# Reading a minibinder's interface with a JAB domain-containing protein

The target is a JAB domain-containing protein from Sphingomonadales.

Target sequence: MIEGILVDHAAAEKMLKCTRQHRPLEAGGLVLGLRKGLYLHVTEITRPLPWDRQSSTRFQRSPKGHRIAALRRWRKSGGKMDWIGEWHSHPGFSLSPSSIDIRNWYDIVRQRKAEMIFPICDGRETTFYLQCWGDRGKVLLRQVEKDALGTFYLTPAAIKRQLRETGNEAYGLTVELP

Starting minibinder sequence: MNAEQAREKFEEAKSKIFKGEVKDVQATLRLFQSYMKQSMDEGEPEGAMILIEAYYYTIIMFAR

The two are predicted to dock like this:
């Protein structure tokens, strides 16, 4: 189970800038990076392509150009860079996913047979959702630290596991986790 | 450790990582685990949370 992610500042800024440039249309694309055991490193995103469908309420990614872009990056990295998620924007509205978003995320994760991340961006901030494989649940990742390279996020489950491993399970019932 | 003390340890670790001064990652992880237990034993849950975050931050910075 994925425990956390590091999001490069350049990738995060690209989503914000792309969202602002396409407003009032929804934008989106792939999230690319590295799978390192239980952690994901977000290094790149793709932007809308001519075959994608965009409206003020929907971004529908066409697989054609985005698949080619992902394969090209995978080849250039010696097989290390992978397709780890899909981002889209909610320009001027809630960063919460719609029911259609949740169905799309489930379908992607079922196809990939891997946990995937799904950023939603409004042009000012981005939220990161992790969709678990084999169940329909999503997890909102919690931002925990920022450094020169990027922003670090954890799952609540990673925090709970560490409390259990230190032998403080009873104490953990009194600690409010974000 | 209270939250202030835990933050100091986390900032120290970030500085050492960026300077390339961490020679033994497993020792660093064990040290943060010890700090977590100390914070819990002292009734300092805010400190413990910061140290859990520092532990995972160290892992991801060296898993790259």

Every structure and binding outcome described here is computed rather than measured.

## Binder helices 2 and 3

Would the M49Q variant hurt the binder's grip on the target? No, predicted binding holds steady. A hydrophobic side chain on helix 3 becomes a polar amide, but neither version can be placed reliably on the target, so we have no contacts to compare. The starting design remains the parent sequence, on which the next variant is built.

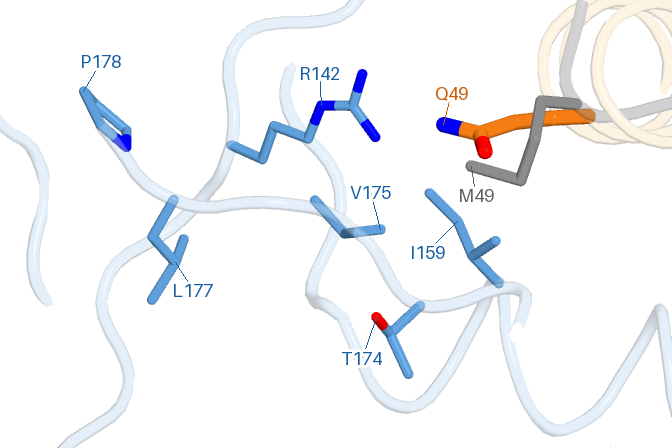
Binder substitution M49Q, with the old side chain in gray, the new one in orange, and target residues including R142 and I159 in blue. Throughout, dashed lines are the polar contacts of just the one model drawn; the description keeps to bonds found in a majority of the models.

Does the Q33L variant bind more tightly than the parent sequence? No, it is predicted to bind about as tightly. The new leucine on helix 2 only grazes the target's Q162, probably burying too little surface to matter. We keep Q33.

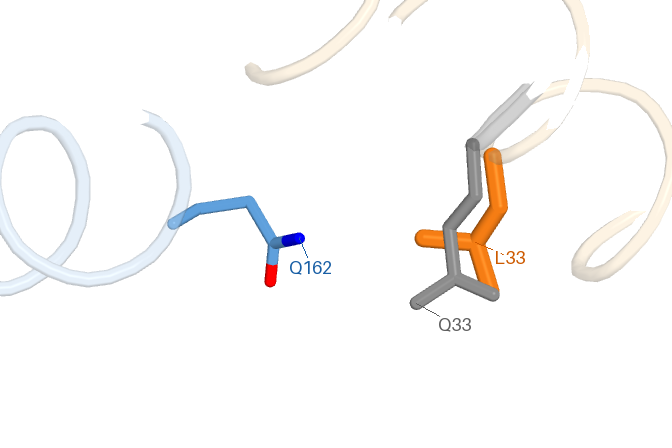
Binder substitution Q33L with target residue Q162.

## The connecting loop and the C-terminal end

If we make R64N, do we lose affinity? Yes, predicted affinity falls. The binder's last residue gives up its length and positive charge, but without a trustworthy pose we cannot trace the loss to a contact. R64 stays.

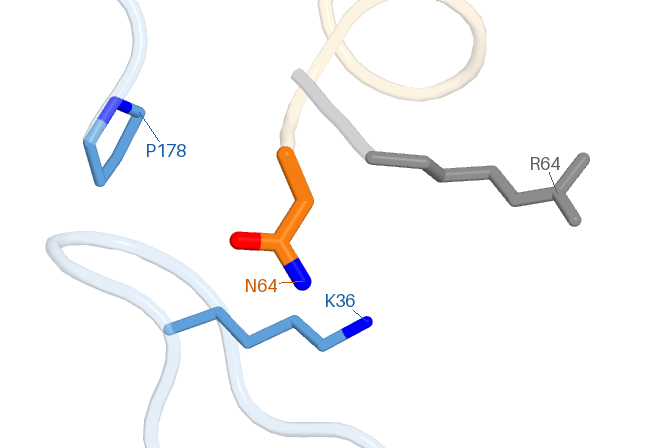
R64N with target residues K36 and P178, the old binder laid onto the new pose.

Should we consider G43I a downgrade from the parent sequence? Yes, it is a predicted downgrade. Glycine lets a loop adopt backbone angles that isoleucine resists, so the turn between helices 2 and 3 may be strained. That is only an inference, since neither version docks convincingly. We keep G43.

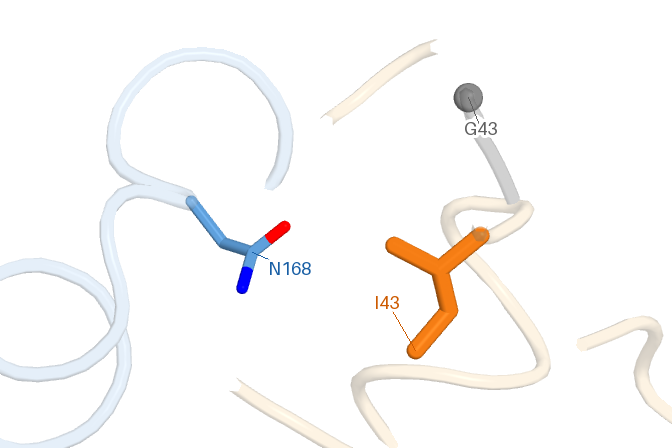
G43I with target residue N168, the old binder superimposed on the new pose.

Does E44L make the binder–target association less stable? No, computed stability is about the same. Trading this loop's acid for a hydrophobic side chain leaves the binder's placement just as uncertain, and the substitution is set aside.

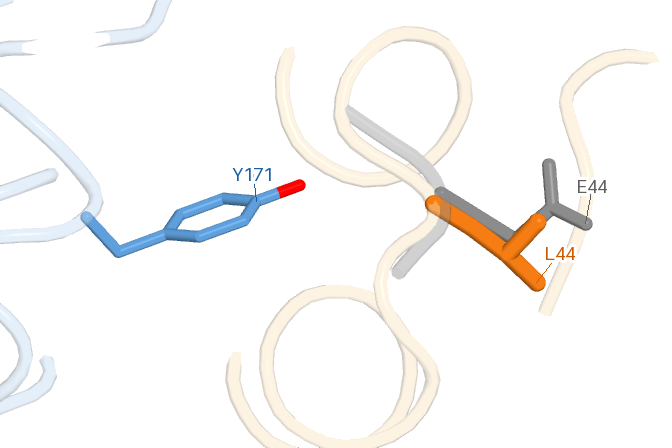
Binder substitution E44L with target residue Y171.

Could R64Q weaken the interaction with the target? Yes, it is expected to weaken it. Glutamine reaches farther than asparagine, yet both amides fare worse than arginine in this parent sequence. The missing charge may matter, though there are no dependable contacts to confirm it. R64 stays again.

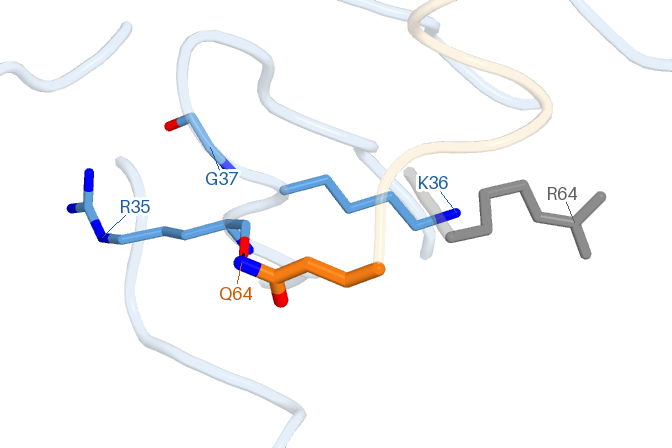
R64Q with target residues R35, K36 and G37, the old binder laid onto the new pose.

Would I60F hurt the binder's grip? No, it is predicted to improve it greatly. Where the parent sequence has no well-defined placement, F60 on helix 3 now nestles against the target's L6, K36, Y39, H41 and F152, and makes a backbone hydrogen bond to K36.

These target residues lie on strands and offer rings and aliphatic carbon. A broad, flat phenyl ring plausibly fills that patch better than isoleucine does, anchoring the binder. I60F is carried forward into the parent sequence.

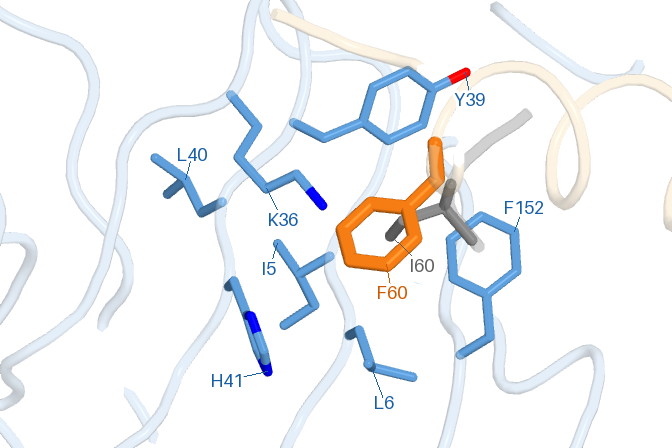
I60F with target residues including L6, K36, Y39, H41 and F152.

## Helix 2 and the binder's tail

Does the M36I variant bind more tightly than this new parent sequence? No, far less tightly, according to the prediction. On helix 2, either side chain rests against the target's Q162 and T166. Elsewhere, binder M40 gains contact with target Y171, while binder F60 loses its backbone hydrogen bond to target K36.

The contacts at position 36 do not explain so large a drop. Perhaps isoleucine, which branches close to the backbone, fits this helix poorly and disturbs the seating of F60. We keep M36.

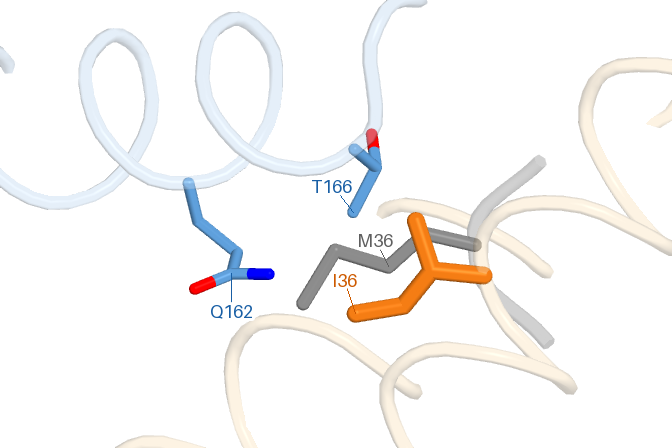
M36I with target residues Q162 and T166.

If we make R64N now, with F60 present, do we lose affinity? No, predicted affinity is kept. Arginine only brushes the target's R35 and K36, and asparagine makes a backbone-to-backbone hydrogen bond with target G37, which calls for no particular side chain. The same substitution was unfavorable earlier, so its effect depends on the surrounding sequence. The parent sequence is unchanged.

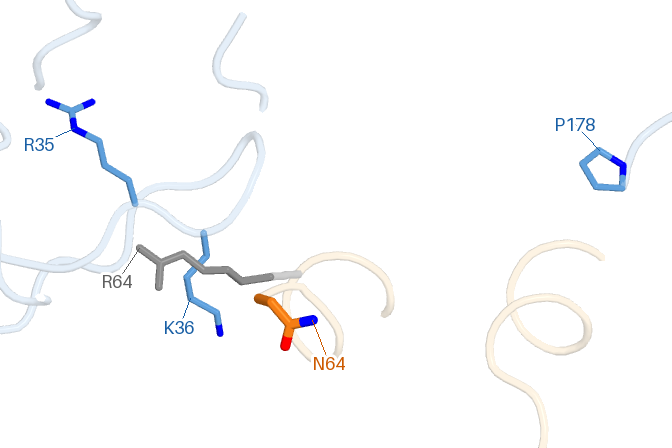
R64N with target residues R35, K36 and P178.

Should F62V count as a downgrade? Yes, a large predicted downgrade. Neither side chain at this helix 3 position holds a lasting contact with the target, yet the binder shifts. Its K14 loses a salt bridge to target D147, and its F18 leaves target L149.

New contacts do not make up the difference: binder E53 moves away from target E145 and pairs with R142, while binder R64 meets target L6 and L149. F62 may support the binder's own helical bundle, positioning the residues that do touch the target. It stays.

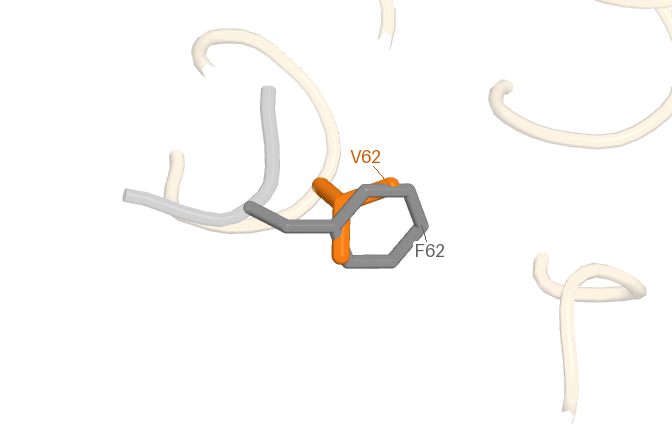
F62V, with the old binder laid onto the new pose and no target residue close enough to be drawn.

## Along the target's E145 strand

Does E53T make the association less stable? No, the modelled association becomes far more stable. On helix 3, E53 lies against the target's V144 but brings its negative charge close to the target's E145. Threonine keeps the V144 contact without that charge, and binder M49 gains packing against target R142 and V144.

The likely lesson is that a small, neutral side chain relieves repulsion and lets the helix settle against the strand. E53T joins I60F in the parent sequence.

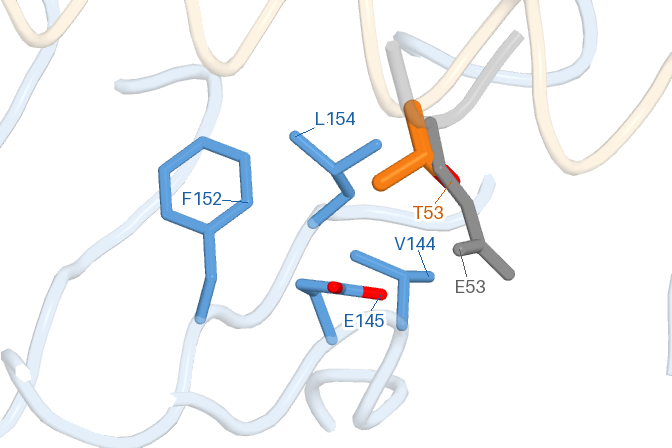
E53T with target residues V144, E145, F152 and L154.

Could F10W weaken the interaction? That is unlikely, as predicted binding stays similar. On helix 1, phenylalanine leans on the target's E145, whereas tryptophan, with its ring NH, hydrogen-bonds to it. Binder K14 meanwhile stops packing against E145, so gain and loss may cancel. We keep F10.

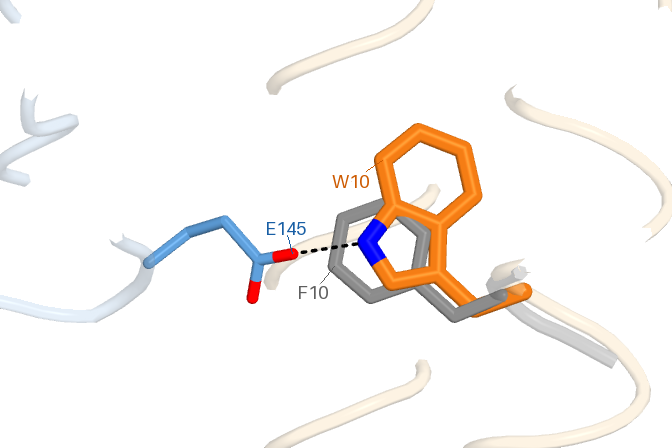
F10W with target residue E145.

## Along the target's helical surface

Would M36N hurt the binder's grip? No, binding is expected to hold steady. In the current parent sequence M36 touches target Q162, while asparagine touches T166 instead. Binder Q33 gains a hydrogen bond to Q162, and binder M40 moves from target T166 to N168. Packing is lost between binder M49 and target R142, and between binder Y57 and target D147.

These exchanges appear to balance. Since a small polar residue is tolerated, isoleucine's earlier penalty may reflect its shape more than the loss of methionine, although the parent sequences differ. M36 stays.

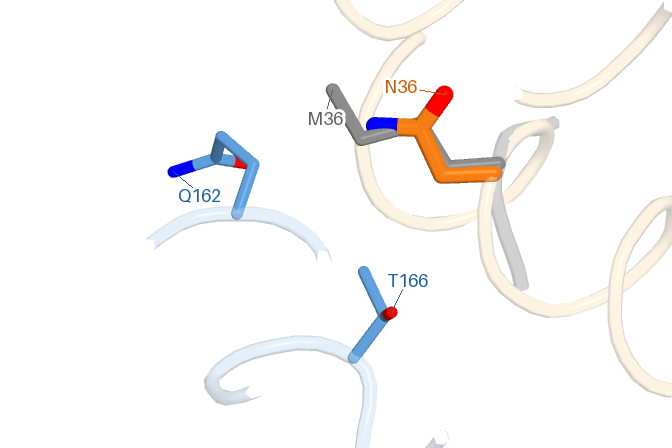
M36N with target residues Q162 and T166.

Does the Y55L variant bind more tightly than the parent sequence? No, about as tightly in the prediction. Leucine on helix 3 meets the target's Q162 as tyrosine does, although binder M36 loses its own contact there. Neither the ring nor the hydroxyl seems essential, but with nothing gained we keep Y55.

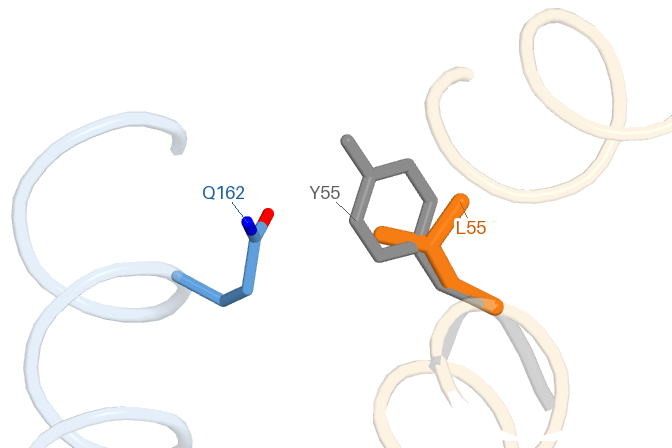
Y55L with target residue Q162.

If we make D41N, do we lose affinity? No, computed affinity is maintained. The aspartate on helix 2 just skims the target's A170, and asparagine finds no persistent partner. Charge probably matters little at this edge of the interface, and D41 is retained.

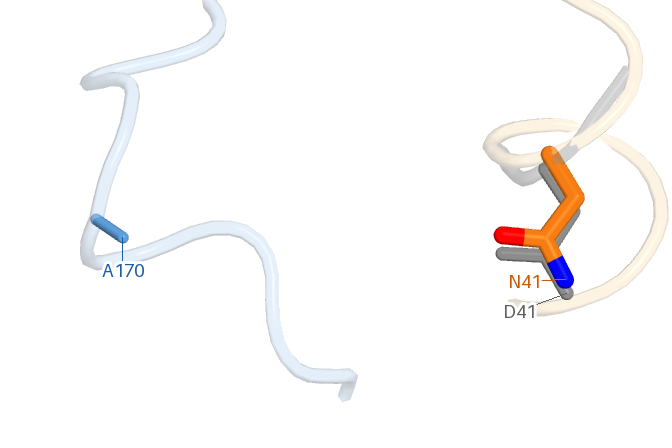
D41N with target residue A170.

## The interface as a whole

The best design in this series is E53T/I60F, which is predicted to bind far better than the starting design and has a confidently modelled interface.

Final sequence: MNAEQAREKFEEAKSKIFKGEVKDVQATLRLFQSYMKQSMDEGEPEGAMILITAYYYTIFMFAR

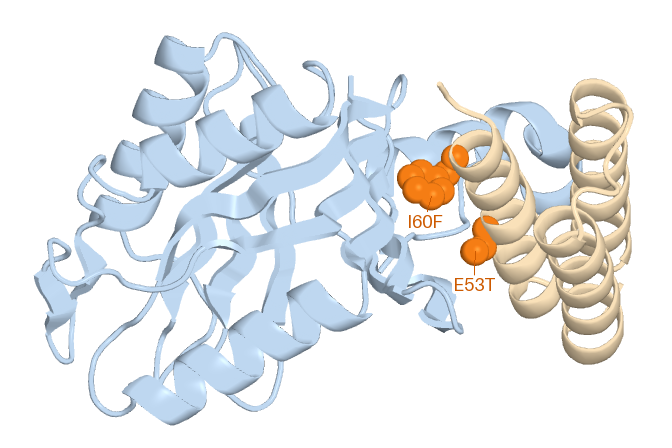
The whole final complex, with the target in pale blue, the binder in pale orange, and binder side chains T53 and F60 as orange spheres.

What, then, does this target want from a binder? The predictions favor an interface carried by helix 3, with an aromatic ring at position 60 against the target's L6, Y39, H41 and F152, and a small, uncharged residue at position 53 against V144. Hydrophobic M49, I52, I59 and M61 extend that binder face. Its Y56 and Y57 combine packing on target F152 with hydrogen bonds, Y56 to Q162 and the A158 backbone, and Y57 to D147, though no variant tests either tyrosine.

On helix 1, the modelled interface pairs positive R7 and K14 with the target's acidic E145, while K14 also reaches D147 and F18 covers target L149. Helix 2 lays M36, K37 and M40 along the target's helical surface. Binder positions 10, 36, 41 and 55 each tolerate a substitution without benefiting from it.

The predictions argue against a negative charge at binder position 53, isoleucine at 36 or 60, and, with less structural support, isoleucine in place of loop G43. They also favor phenylalanine over valine at 62, even though that side chain makes no lasting contact with the target.